# Nanobody design against an HTH iclR-type domain-containing protein

The target is an HTH iclR-type domain-containing protein from Candidatus Bathyarchaeota archaeon.

Target sequence: MERSEELERVDRFLEYLAVDRGWHTLEECAGVLGVGLDTAREVVRLLASVGFVDYDEGRGVVRISPDLAGFIVESP

Starting nanobody, numbered sequentially along the chain: QVQLVESGGGPVEAGGSLRLSCAASGRTSDIFMLAWFRQAPGKEREFLSVLLWSSGLASIADSVKGRFTMSRDPAKITVYLQMNGLKPEDTAVYYCAATLDPGNDADRIEDYFDDWGQGTQVTVSS

All structures and changes in binding described here are computed predictions, not measurements.

## The patch around target L46 and V50

The first mutant combines V50->I in CDR2 with P102->S and Y112->R in CDR3, and comes out far behind the starting design, the initial baseline, in the prediction. Binder I50 keeps valine's contacts with target V50 and F52, and S102 adds a hydrogen bond to target E6. However, R112 retains only target L46 where tyrosine also reached S49, and binder M33 and I109 lose contacts along the same helix. Looser packing there may outweigh the new bond.

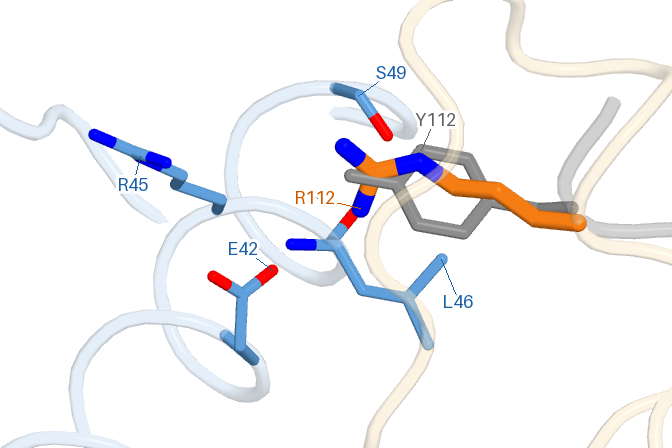
Y112->R near target E42, R45, L46 and S49, with the old side chain gray, the new one orange and target residues blue. These views use one predicted model apiece and draw its polar contacts as dashes; the discussion ignores those that don't recur across predictions.

With D30->E in CDR1 and V50->R, the nanobody is much less likely to bind, by the model. No reliable bound arrangement emerges. Binder D30 only grazes target R3, whereas the valine lies against target V50 and F52. Forcing a long, charged arginine into that nonpolar spot is the likelier problem.

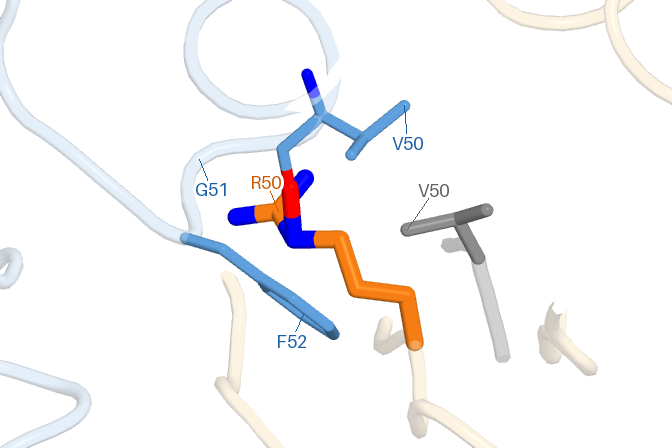
V50->R with target V50, G51 and F52.

The CDR3 mutant L100->E, D105->Q, I109->L underperforms the baseline in silico. Position 100 still hydrogen-bonds to target R3 through its backbone. Neutral Q105 removes a like-charge pairing with target E42 but gives up the salt bridge to R45. Binder L109 holds target V50 and releases S49, and binder F32 leaves target L46. These losses plausibly account for the decline.

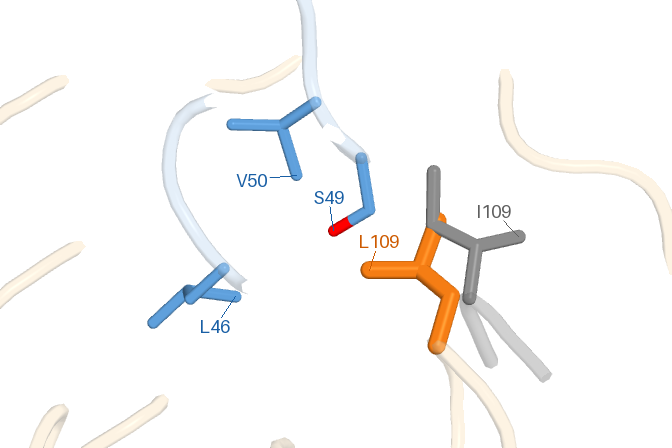
I109->L with target L46, S49 and V50.

## CDR1, CDR2 and the loop at target F52

Together, I31->L and M33->L in CDR1 are expected to enhance affinity. Position 31 stays at the margin of target L7. Binder L33 keeps methionine's contact with target L46 but not V50, which binder F113 now reaches. Binder S59 settles against target G51, while S55 loses its hydrogen bond to target D11. The shorter leucine may let its neighbors fit better, although neither mutation is tested alone. This mutant becomes the baseline.

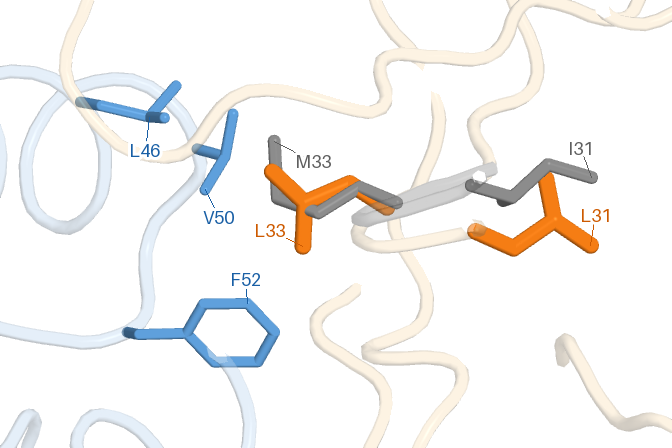
M33->L and I31->L with target L46, V50 and F52.

Pairing L57->I in CDR2 with Y112->R is expected to give a much weaker binder. Binder I57 keeps target I72 but trades F52 for L68. R112 still touches target L46, yet brings its positive charge close to target R45, a likely repulsion. The hydrogen bond from binder S59 to the target V50 backbone also goes, as does the salt bridge from binder D101 to target R3.

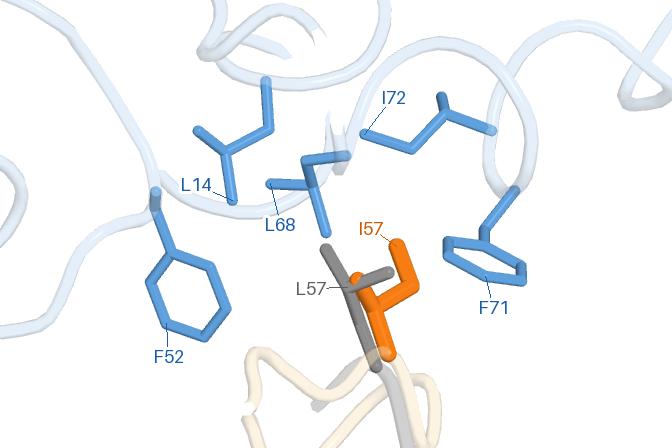
L57->I with target L14, F52, L68, F71 and I72.

S59->Y in CDR2 plus F113->L in CDR3 falls far behind in the prediction. The model cannot place this mutant with confidence. In the baseline, the small serine hydrogen-bonds to the backbone of target V50 and G51, and a tyrosine probably cannot fit so close. Shrinking binder F113 may also weaken its packing against target V50.

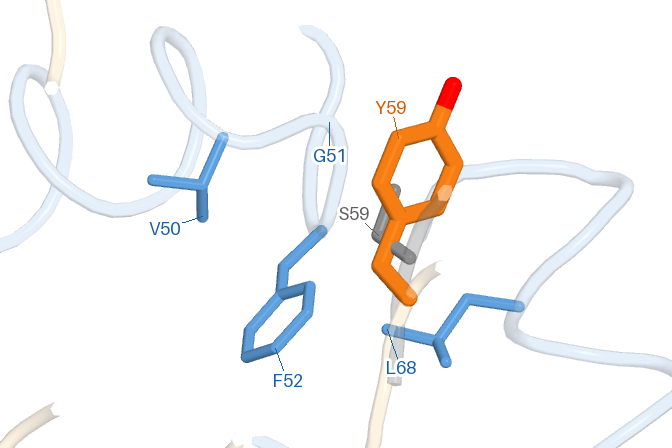
S59->Y with target V50, G51, F52 and L68.

## The nonpolar face and its charged rim

L100->Y with D105->G is expected to reduce affinity. Binder Y100 preserves the backbone hydrogen bond to target R3 and adds no side-chain contact. G105 makes a backbone hydrogen bond to target E42, but has no side chain to pair with R45. As with glutamine, the missing salt bridge is a plausible cost.

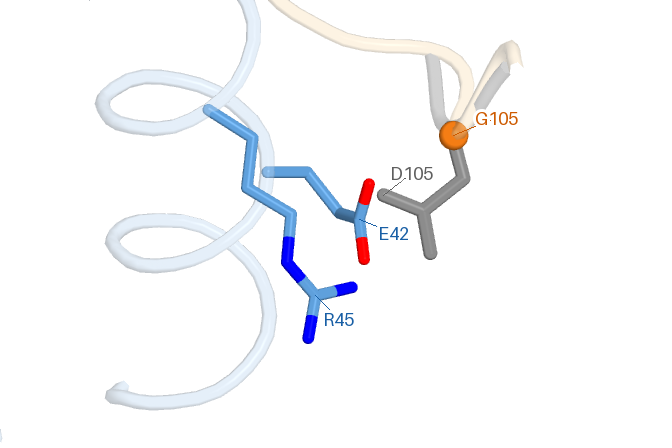
D105->G with target E42 and R45.

Combining F32->P in CDR1 with L100->F and N104->S in CDR3 makes binding far less likely, by the model. There is no dependable complex to inspect. Binder F32 normally bridges target L7, V10 and L46, while N104 is peripheral and L100 binds through its backbone. Proline removes the aromatic ring and restricts the loop, making it the main suspect.

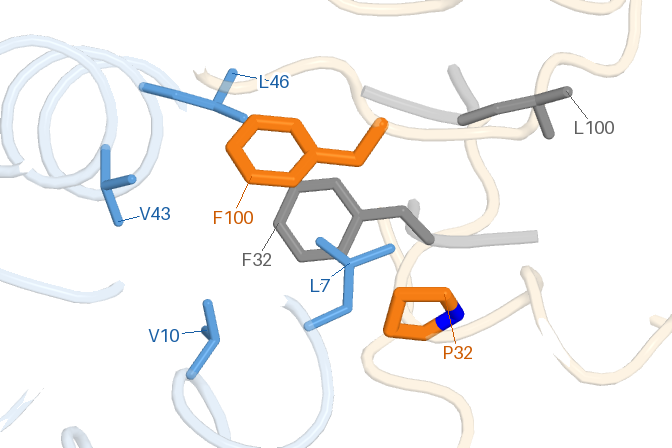
F32->P and L100->F with target L7, V10, V43 and L46.

The mutant V50->Y, D101->Y underperforms badly in silico. Its position on the target is left uncertain. Tyrosine may be too large for the space binder V50 fills beside target V50 and F52. Replacing binder D101 also removes the charge that pairs with target R3, so either mutation could be responsible.

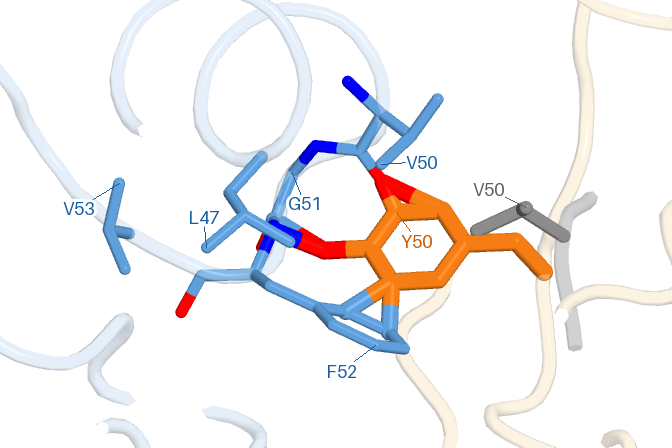
V50->Y with target L47, V50, G51, F52 and V53.

V50->P, L57->N and G103->A together are expected to weaken binding sharply. Binder P50 still meets target V50 and F52, and A103, like glycine, only skims the target. Polar N57 abandons target F52 and I72 for F71. Binder S59 loses its hydrogen bonds to the target backbone, and binder L33 shifts off target L46, which suggests that a disturbed CDR2 unsettles the wider interface.

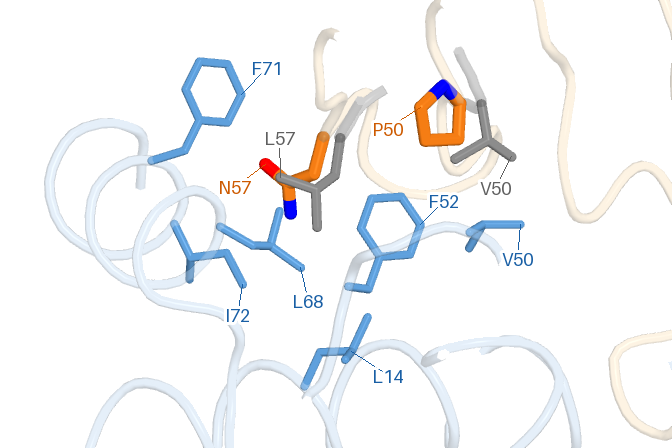
L57->N and V50->P with target L14, V50, F52, L68, F71 and I72.

A58->P in CDR2 with F113->M also comes out far behind in the prediction. Binder P58 and L57 pick up target F71, but M113 has no lasting target contact where phenylalanine rested on target V50. Contact with F71 seems a poor exchange for that ring, though proline may also strain CDR2.

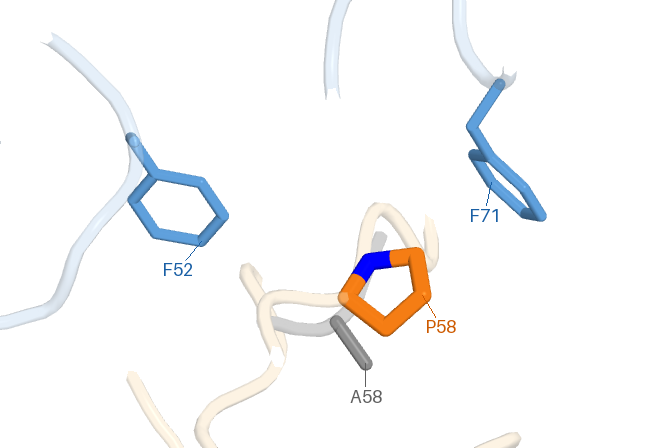
A58->P with target F52 and F71.

Introducing F32->E and L100->V is expected to reduce affinity greatly. Binder E32 merely brushes target V10, giving up the ring's hold on L7, V10 and L46. V100 loses the backbone bond to target R3, and the salt bridges from binder D101 and D105 to target R3 and R45 disappear. A carboxylate appears ill suited to this hydrophobic surface.

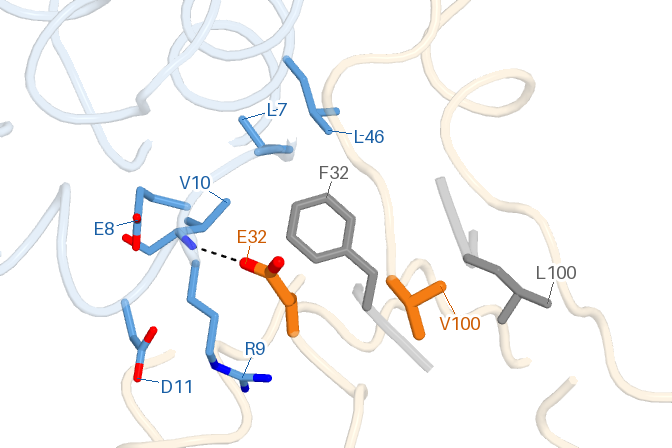
F32->E and L100->V with target L7, V10, D11 and L46.

## CDR3 and the target helices

The mutant D105->E, I109->M, Y112->M is much less likely to bind, by the model. Despite keeping its charge, binder E105 makes no persistent contact, so the bridge to target R45 is lost. M109 moves from target S49 to V50, and M112 covers L46 and V50. Binder F32, L33 and F47 each lose packing, perhaps because the long methionines displace them.

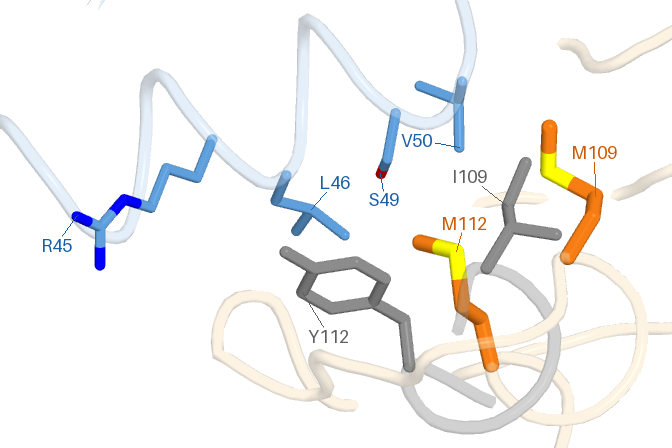
Y112->M and I109->M with target R45, L46, S49 and V50.

G103->A with I109->V outperforms the baseline in silico. Binder A103 lies loosely near target T39, E42 and V43, and V109 keeps isoleucine's contact with target S49. Binder D105 is no longer close to the like charge of target E42, but S59 loses some of its hold on the target loop. The contacts do not clearly explain the gain; alanine may steady CDR3 and valine may fit more easily. Both are carried into the new baseline.

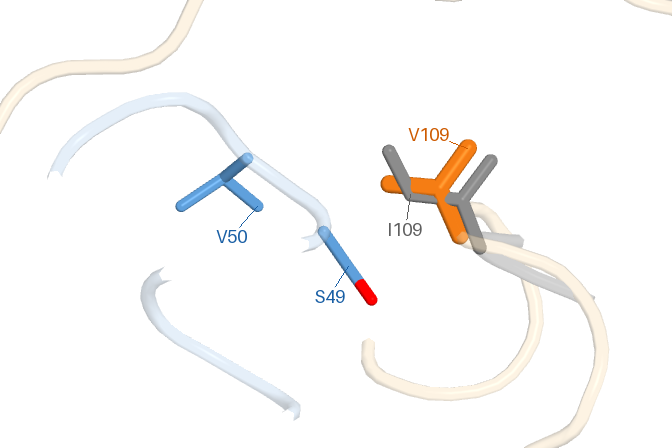
I109->V with target S49 and V50.

D30->L, L100->W and Y112->E yield what is expected to be a far weaker binder. Binder L30 stays against target R3, W100 adds packing on target M1 and R3, and E112 touches L46 while hydrogen-bonding to S49. These contacts leave the drop unexplained. Possible costs are the loss of an acid near target R3 and a new charge beside nonpolar L46.

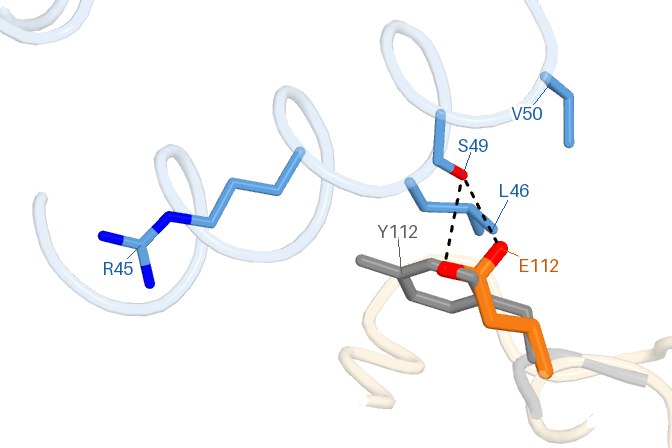
Y112->E with target R45, L46, S49 and V50.

P102->Q with A103->Y finishes about level in the prediction. Binder Q102 keeps target L7 and adds a hydrogen bond to the E6 backbone, while Y103 lies against target T39 and V43. Meanwhile, binder L33 leaves target L46 and D105 stops packing on E42. Gains and losses may cancel, and the baseline is unchanged.

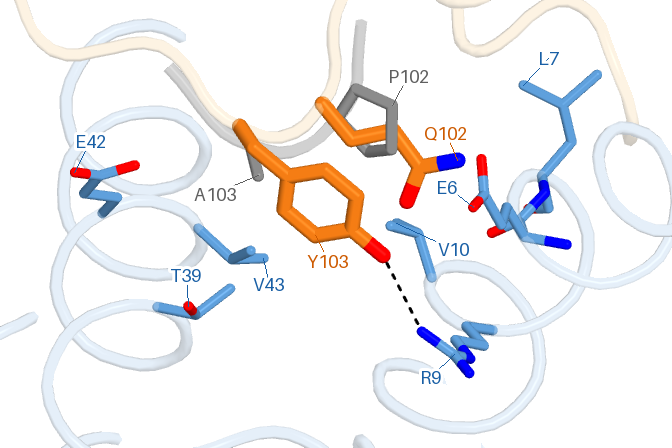
P102->Q and A103->Y with target E6, L7, V10, T39, E42 and V43.

The CDR3 mutant T99->N, N104->K, Y112->S is expected to be a stronger binder. All three new residues only graze target L46, and serine gives up tyrosine's packing on L46 and S49. The gains lie elsewhere: binder F32 reaches target L47, P102 reaches target V10, and S59 regains its bond to the target V50 backbone. Less bulk at 112 may let the nanobody seat more closely, though the mutations cannot be credited separately. This becomes the baseline.

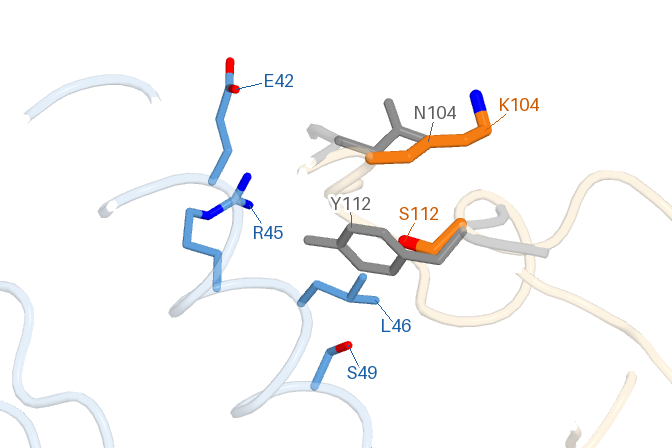
Y112->S and N104->K with target E42, R45, L46 and S49.

L52->F in CDR2 with V109->I underperforms by a wide margin in silico. Leucine touched only target F52, whereas the new ring also meets target V10, D11 and L14. Binder I109 keeps target S49, but binder F32 loses target L47. The added contacts do not account for this outcome; the bulkier side chains may crowd the interface.

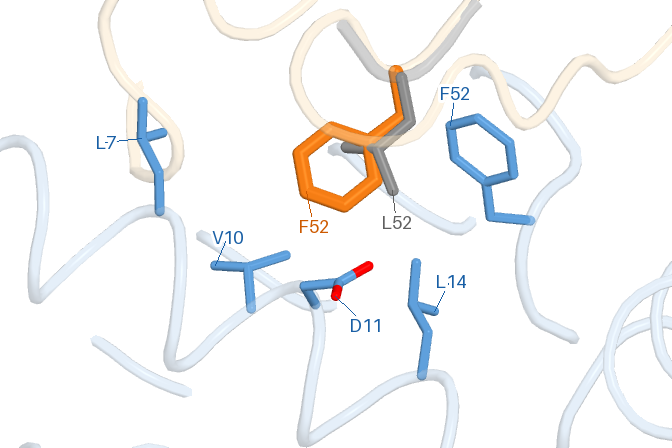
L52->F with target L7, V10, D11, L14 and F52.

S29->N in CDR1 with D107->E in CDR3 leaves expected affinity essentially unchanged. Position 29 remains at the fringe of target L7. Binder E107 drops aspartate's salt bridge to target R45, suggesting that this bridge is dispensable, perhaps because binder D105 also pairs with R45. Neither mutation is kept.

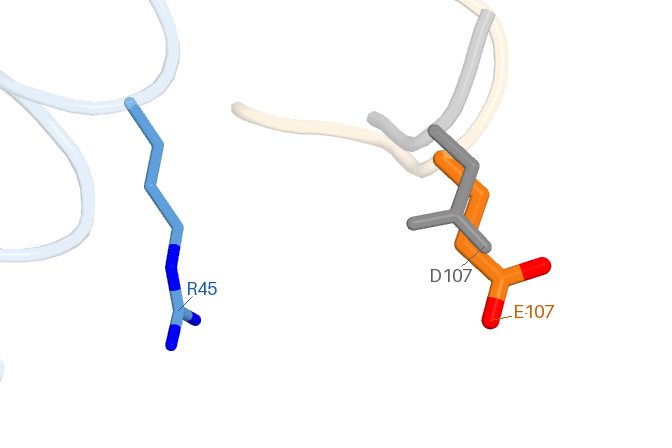
D107->E with target R45.

## The interface as a whole

The best design carries I31->L, M33->L, T99->N, G103->A, N104->K, I109->V and Y112->S. It comes out far ahead of the start in the prediction, with a confidently modelled interface.

Final sequence: QVQLVESGGGPVEAGGSLRLSCAASGRTSDLFLLAWFRQAPGKEREFLSVLLWSSGLASIADSVKGRFTMSRDPAKITVYLQMNGLKPEDTAVYYCAANLDPAKDADRVEDSFDDWGQGTQVTVSS

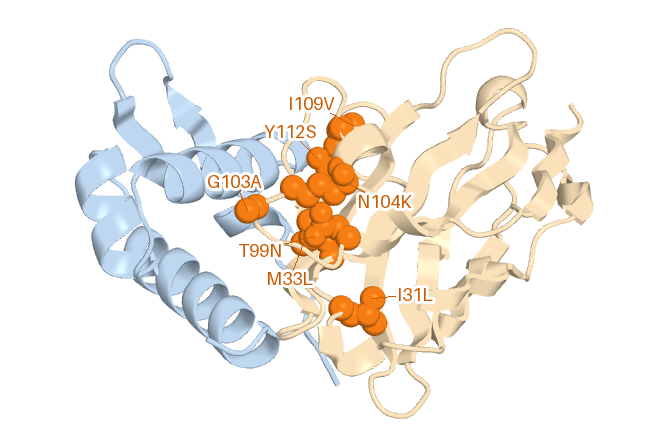
The final complex, with the target pale blue, the binder pale orange and side chains that differ from the start as orange spheres.

The predictions favor a close hydrophobic fit, though every inference about a single position rests on mutants with several changes. Binder F32 supplies an aromatic ring for target L7, V10, L46 and L47, supported by L33 on L46. Binder F47, V50 and F113 surround target V50, while binder V50, L52 and L57 meet target F52, with L57 extending to L68 and I72. Valine is favored at binder 50, leucine at 52 and 57, and phenylalanine at 113.

Around this core, the model favors short polar side chains: binder S59 for the backbone of target V50 and G51, S54 for target D11, and aspartates at 101 and 105 for target R3 and R45. Binder K65 pairs with target D67, and L100 offers its backbone to R3. In CDR3, valine at 109 and serine at 112 belong to the preferred combinations.

The predictions argue against charges at binder 32, 50 or 112, extra bulk at 50, 52 or 59, proline at 32, 50 or 58, and losing the aspartate at 105. Added contacts at the rim tend not to help when the central packing or the bonds to the target backbone are given up.